Designing a nanobody against a VHS domain protein from Rhabditida

Target sequence: MGLFGDSASPFDEYIEKVTAEHLTAENWAMILDVCDRVNSDPRAPKNALLSIRKRLNHRDPHVVLLALSVLDSCWSNCGPAFRKEVSSASFISELQSKAVHVSRFAVFFQSFYLSCG

Starting nanobody: QVQLQESGGGLVQAGGSLRLSCAASGSTNSKNARGWYRQAPGKLRELVAAISQGGNTKYADSVKGRFTISRDNAKNTVYLQMNSLKAEDTAVYYCNAYVGVGGRGYDYWGQGTQVTVSS

Backbone model:
Amino acid sequence: MGLFGDSASPFDEYIEKVTAEHLTAENWAMILDVCDRVNSDPRAPKNALLSIRKRLNHRDPHVVLLALSVLDSCWSNCGPAFRKEVSSASFISELQSKAVHVSRFAVFFQSFYLSCG
Amino acid sequence: QVQLQESGGGLVQAGGSLRLSCAASGSTNSKNARGWYRQAPGKLRELVAAISQGGNTKYADSVKGRFTISRDNAKNTVYLQMNSLKAEDTAVYYCNAYVGVGGRGYDYWGQGTQVTVSS
């Protein structure tokens, strides 16, 4: 009941649109626009990640795959501020936990956190 | 309110080059992200290239090193330079723009331009 008020993010509506269940493929124009908006506000990296995390927890695998594409794009394009948020111990642990059970998270984790090492 | 018009498609021999253009008309903003997608018969529409307002790009793996997306803000036009063309590049190419603020924008698509690569 209070969940939406406490965890609301200005990115929620936008991230939901770019990860909508009815999309058959990524809309890269919209995804890259997310990246530009993340780069425009010092609070945006944390808020965008909050919104992306909600979609990563969605039960529909198509939504999760789209959210991984958004996360990947933001990692690549949103500079050190976003990468710092994604590199937090709590987020890495959350993603590792998902990677044990879901192969698409394992592939993402390998490519982003282990490829450099 | 916004119209996207592709041009520059046609028939070209393998190994050749072609430059596609996507002109926007109406009250579009050249600052929005733009993209090129393609669809061959019997296949799903796929990304070719996209470019953000901030200059970030995304290319499909199959076109990296051969295709280049660019834009001319003065002409409100986005280009796709296609080099070393292959038969597998044959498709209808569509340009796309997302115009709006936050989650309340609209997707705009052009009508498409045919590219046919002959051997």

The site was a mostly helical patch around the target's Trp28, Ala29, Leu32 and Asp36, flanked by Lys17 and Asn77. The nanobody's CDR2 lay against Trp28, Leu32 and Asn77 and hydrogen-bonded to Asp36, while CDR1 touched Ala29 and CDR3 reached Glu13, Tyr14, Lys17, Asn27 and Met30. Residues are numbered sequentially along each chain, without an antibody numbering scheme.

All structures and outcomes here were computed, and none was measured. Each candidate was built on, and compared with, the best design so far, called the reference.

1. I51Y, N56S, Y98M and D107R together were computed to be unfavorable. The nanobody shifted its pose, and in CDR3 Met98 met the target's Ala29 and Leu32, whereas tyrosine had covered Tyr14 and Met30. Position 107 exchanged a hydrogen bond to target Asn27 for contact with Leu32 and a salt bridge to Asp36. In CDR2, positions 51 and 56 came away from the target, which may have outweighed those gains.

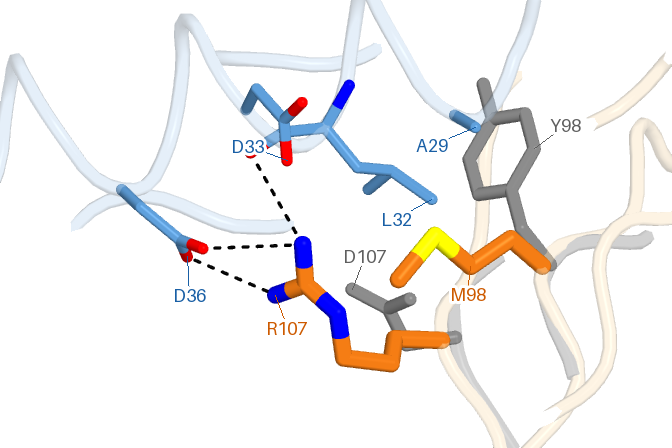
Y98M and D107R near target Ala29, Leu32 and Asp36, with the old binder laid onto the new pose, old side chains in gray, new ones in orange and target residues in blue. These views use one predicted model apiece and draw its polar contacts as dashes; the description keeps to bonds found in a majority of the models.

2. With R34W, S52A, G54N and G103K, predicted binding was far weaker. The binder's Ser52 side chain and Gly54 backbone had both hydrogen-bonded to target Asp36, while Arg34 and Gly103 had made little contact. The candidate could not be placed reliably, so damage at Asp36 was only a plausible explanation.

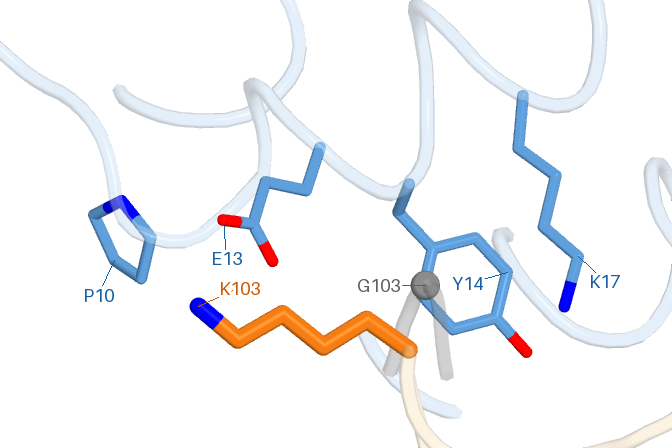
G103K beside target Pro10, Glu13, Tyr14 and Lys17.

3. S52V alone was predicted to be very harmful. In CDR2, Ser52 had rested against target Leu32 and hydrogen-bonded to Asp36, and with valine no dependable pose emerged. Valine is branched and has no hydroxyl, so it probably deprived the carboxylate of a partner and may also have crowded it.

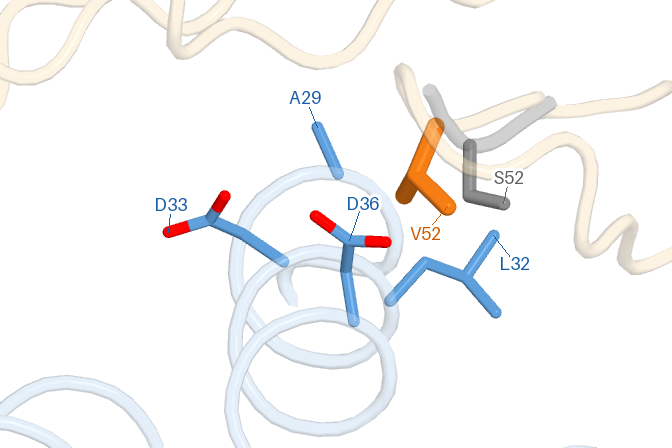
S52V with target Ala29, Leu32, Asp33 and Asp36.

4. The candidate with A33I and N56W was far inferior by the score. Ala33 in CDR1 had sat against target Ala29, and Asn56 in CDR2 against Asn77. Both changes added bulk at existing contacts, but without a trustworthy model neither could be singled out.

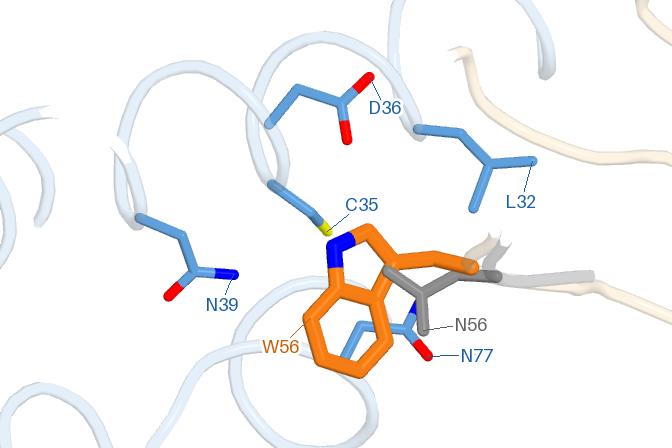
N56W among target Leu32, Cys35, Asp36, Asn39 and Asn77.

5. D107N was expected to help, and this candidate became the reference. Asp107 in CDR3 had hydrogen-bonded to target Asn27, whereas the asparagine made no consistent contact, so the contacts did not explain the gain. One possibility was that shedding a negative charge suited a site with several acidic residues.

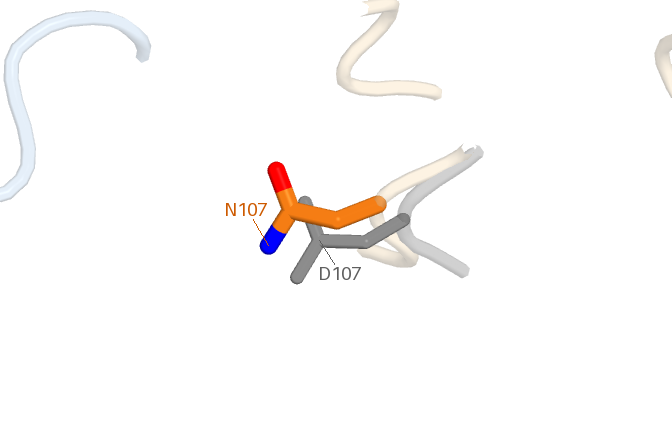
D107N, with the old binder laid onto the new pose and no target residue close enough to draw.

6. G55S with G103M was expected to hurt, and both were dropped. In CDR3, Met103 lay against target Lys17, which glycine had only grazed, while position 55 in CDR2 lost its faint contact with Asp36. Glycine permits backbone shapes that other residues resist, so either change may have strained its loop.

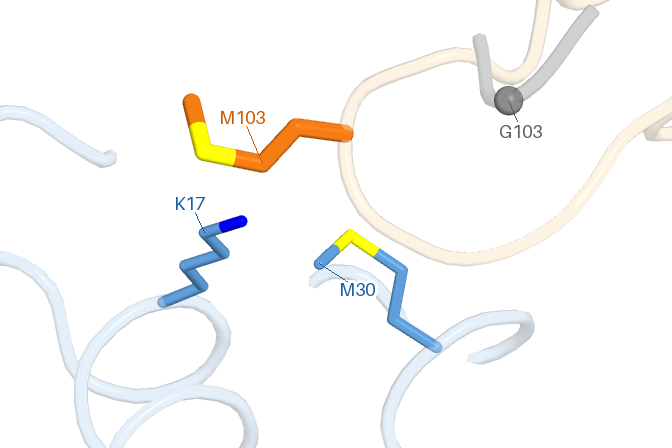
G103M near target Lys17 and Met30, with the old binder laid onto the new pose.

7. A33L, S52F, G54K and K58I were computed to be strongly unfavorable. The nanobody moved to another surface, where its Leu33, Phe52 and Ile58 met the target's Phe109, Tyr113 and Ile92, respectively. The hydrogen bonds from positions 52 and 54 to target Asp36 were gone, and the new hydrophobic contacts apparently made a poor substitute.

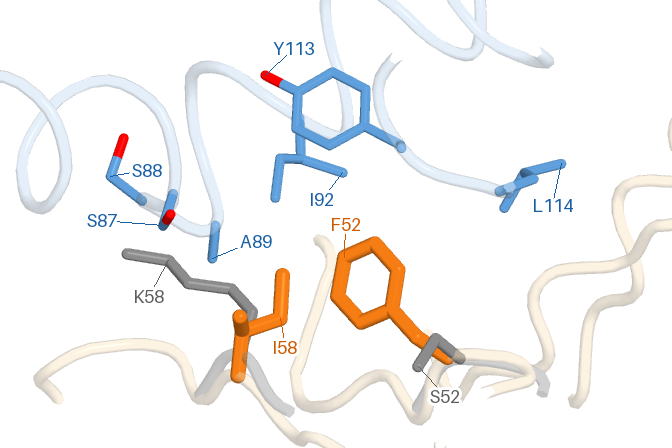
K58I and S52F near target Ile92, Tyr113 and Leu114, with the old binder laid onto the new pose.

8. S52A by itself made predicted binding much weaker. No reliable pose remained, although the change only removed the hydroxyl that had bonded to target Asp36. Alanine is smaller than serine, so crowding was unlikely, and the missing hydrogen bond became the simplest explanation for both this result and the valine one.

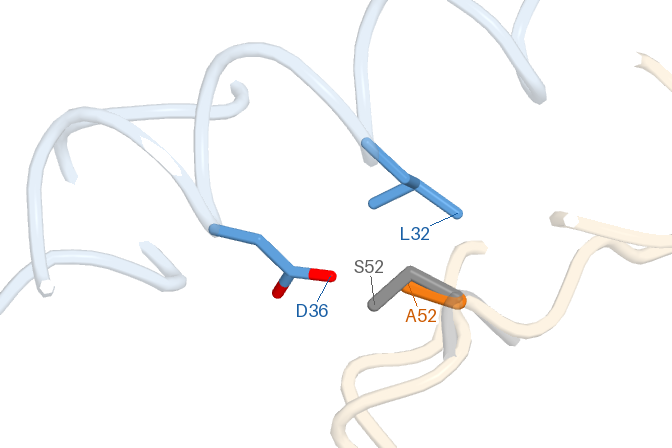
S52A beside target Leu32 and Asp36.

9. I51Y with S52R was predicted to be harmless but no improvement, so the reference stayed. In an altered pose, the binder's Arg52 lay along target Leu32 and Asp33 and formed a salt bridge with Asp36, while position 51 remained marginal. This suggested that a large residue could be accommodated at 52 if it still gave Asp36 a partner.

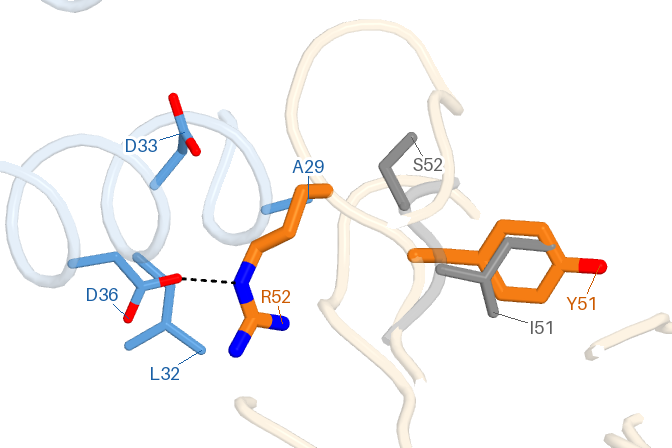
S52R and I51Y near target Ala29, Leu32, Asp33 and Asp36, with the old binder laid onto the new pose.

10. N56Y and K58M were expected to hurt badly. In the reference, the binder's Asn56 touched target Cys35 and Asn77 and hydrogen-bonded to Asp36 and Asn39, while Lys58 lay across Trp28 and Leu32. The candidate had no convincing pose. A rigid ring may have fitted poorly at 56, but the effect of losing the lysine could not be separated.

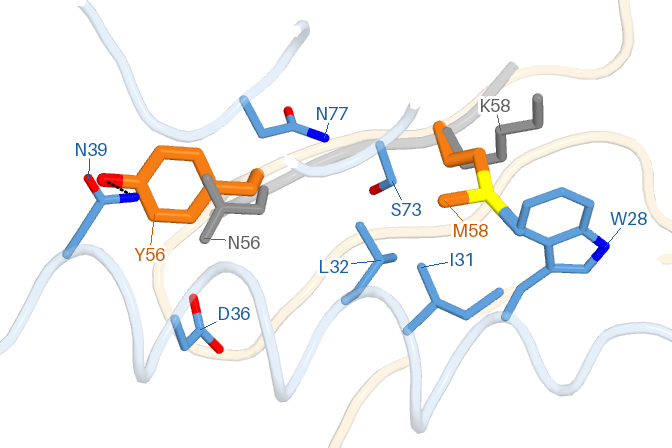
N56Y and K58M with target Trp28, Leu32, Asp36, Asn39 and Asn77.

11. Combining S52N, G54S, T57S and K58G in CDR2 gave a candidate that was inferior by the score. Asn52 and Ser54 still hydrogen-bonded to target Asp36, Ser57 kept the backbone bond to Asn77, and the binder's Lys64 gained a salt bridge to Asp72. However, Gly58 scarcely reached target Trp28 and Leu32, the binder's Tyr98 left Met30, and its Asn56 lost the bond to Asn39. The thinner packing may have been the main cost.

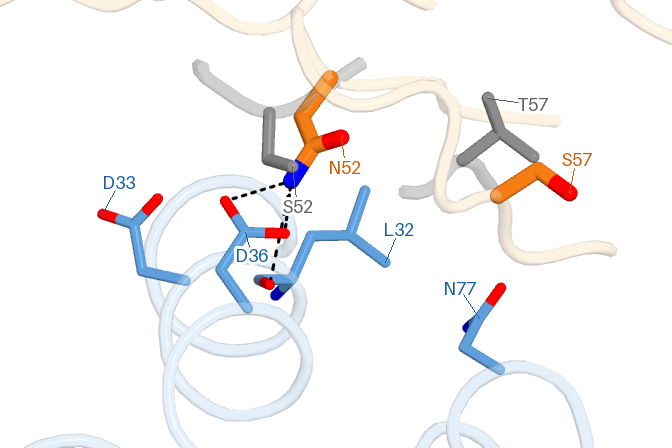
S52N and T57S with target Leu32, Asp33, Asp36 and Asn77.

12. A50W was computed to be highly unfavorable. Ala50 in CDR2 had only brushed target Leu32, and with tryptophan the nanobody found no reliable placement. Light contact need not mean spare room, and the indole was probably too bulky for this spot.

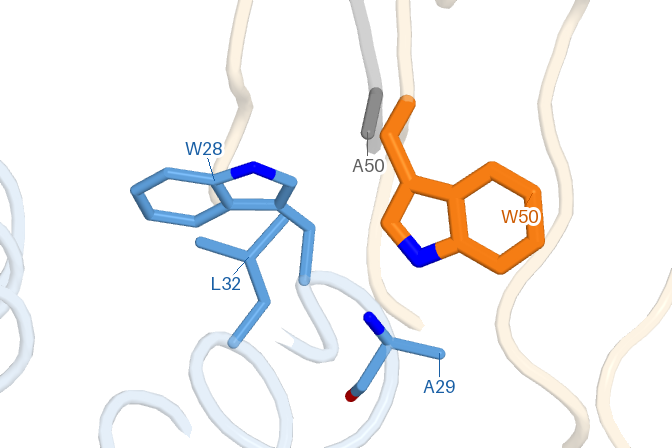
A50W near target Trp28, Ala29 and Leu32.

13. Predicted binding was stronger with N56L and G105D, and both joined D107N in the reference. Leu56 gave up asparagine's hydrogen bonds but stayed against target Cys35 and Asn77, and Asp105 in CDR3 formed a new salt bridge with Lys17. Elsewhere, framework Tyr37 bonded to the backbone of target Trp28, the binder's Ala50 settled against that tryptophan and its Tyr98 reached Asp33, although Thr57 lost its backbone bond to Asn77. The charge pair, the nonpolar leucine or both could have been responsible.

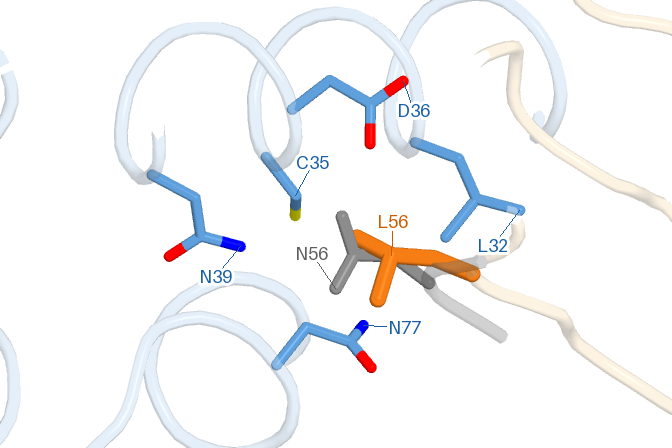
N56L among target Leu32, Cys35, Asp36, Asn39 and Asn77.

14. A50M, L56W, T57W and K58V were predicted to be very harmful as a set. Met50 spread over the target's Trp28, Ala29 and Leu32, Trp56 added contacts with Asp36 and Asn39, and Trp57 and Val58 also engaged the site. Yet the binder lost the hydrogen bonds from Tyr37 to Trp28 and from Gln53 to Asp36, along with Tyr98's contact with Asp33. The bulkier CDR2 may have kept the rest of the interface from seating.

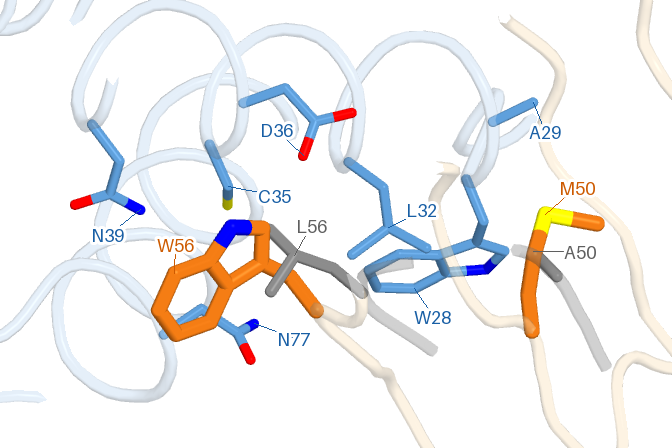
L56W and A50M with target Trp28, Ala29, Leu32, Cys35, Asp36 and Asn77.

15. K31R and A50K were computed to be roughly neutral and were not kept. Arg31 in CDR1 gained a salt bridge to target Asp33 but came near the like-charged Arg37, and position 50 moved from Trp28 to Ala29 and Leu32. The binder's Tyr37, Tyr98 and Asn107 lost the contacts they made in the reference with Trp28, Asp33 and Asn27, respectively, so gains and losses seemed to cancel.

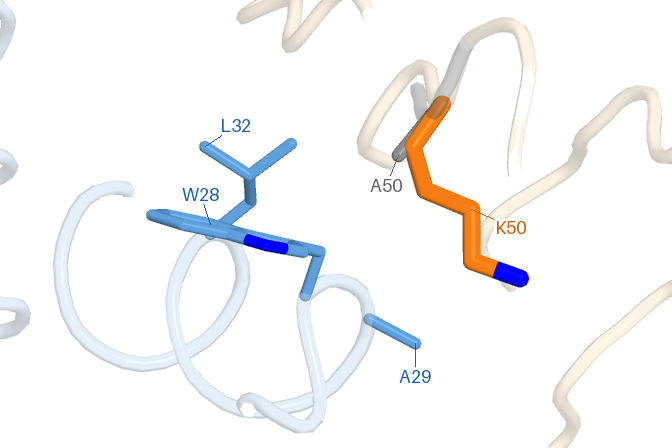
A50K near target Trp28, Ala29 and Leu32.

16. L56D with Y98K left predicted binding far weaker. The binder's Leu56 had rested on target Cys35 and Asn77, and its Tyr98 on Ala29, Met30 and Asp33. No credible pose survived. Charged side chains probably replaced this packing poorly, and target Asp36 may have repelled an aspartate at 56.

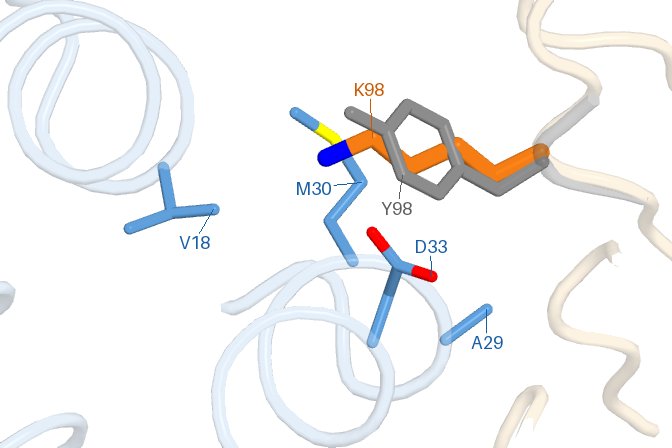
Y98K near target Val18, Ala29, Met30 and Asp33, with the variant laid onto the earlier design's pose.

17. The candidate carrying A33S, R34W, Q53A and G54K was superior by the score and became the reference. In CDR1, Ser33 stayed against target Ala29 and added a hydrogen bond to its backbone, while Trp34 hardly touched the target. In CDR2, Ala53 and Lys54 preserved the backbone bonds to target Asp36, and the lysine also lay against that residue. The binder's Asn107 lost its bond to Asn27. The new hydroxyl and a positive charge near Asp36 were plausible contributors, but neither was tested alone.

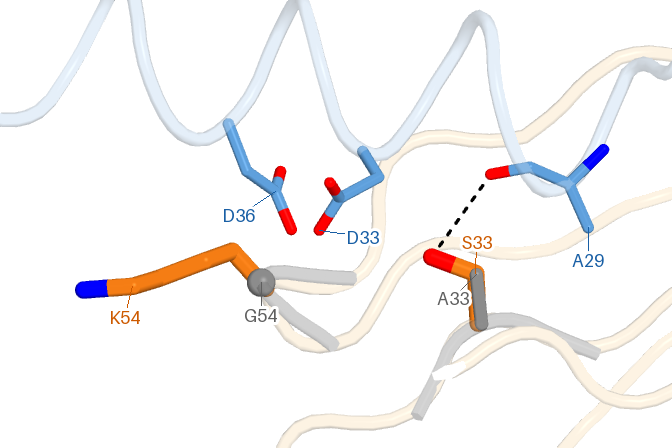
A33S and G54K with target Ala29, Asp33 and Asp36.

Candidate 17 was the best overall, with far stronger predicted binding than the start and a confidently modelled interface. It carried A33S, R34W, Q53A, G54K, N56L, G105D and D107N.

Final nanobody: QVQLQESGGGLVQAGGSLRLSCAASGSTNSKNSWGWYRQAPGKLRELVAAISAKGLTKYADSVKGRFTISRDNAKNTVYLQMNSLKAEDTAVYYCNAYVGVGGRDYNYWGQGTQVTVSS

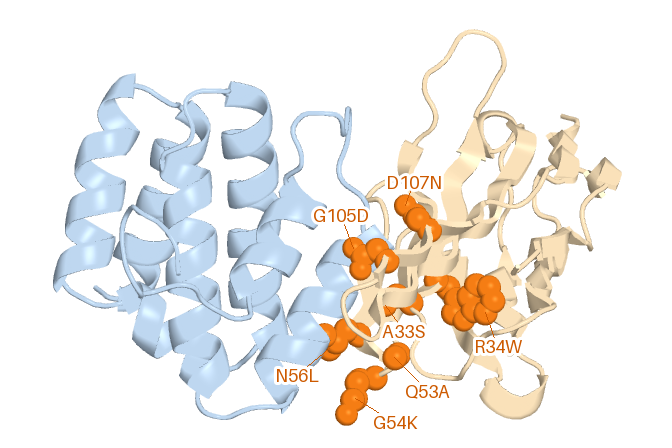
The whole final complex, with the target in pale blue, the binder in pale orange and side chains that differ from the start as orange spheres.

The predictions favored, above all, a CDR2 that gave the target's Asp36 hydrogen-bond partners, through the side chain at 52 and the backbone at 53 and 54. Serine suited 52, and arginine was tolerated alongside I51Y in a different pose. The side chains at 53 and 54 could vary, probably because the backbone did the bonding.

Around that core, the favored binder covered target Trp28 with Leu47, Ala50 and the long side chain of Lys58, and bonded to its backbone through Tyr37. It placed a small polar residue at 33 against Ala29, leucine at 56 against Cys35 and Asn77, and tyrosine at 98 over Ala29, Met30 and Asp33. It also had an acid at 105 facing target Lys17 and a neutral amide at 107, the only retained change tested alone.

The clearest things to avoid, by these predictions, were a nonpolar residue at 52 and tryptophan at 50. Aromatics or aspartate at 56, larger hydrophobic residues at 33, and replacements for Lys58 or Tyr98 appeared only in disfavored candidates, though always alongside other changes.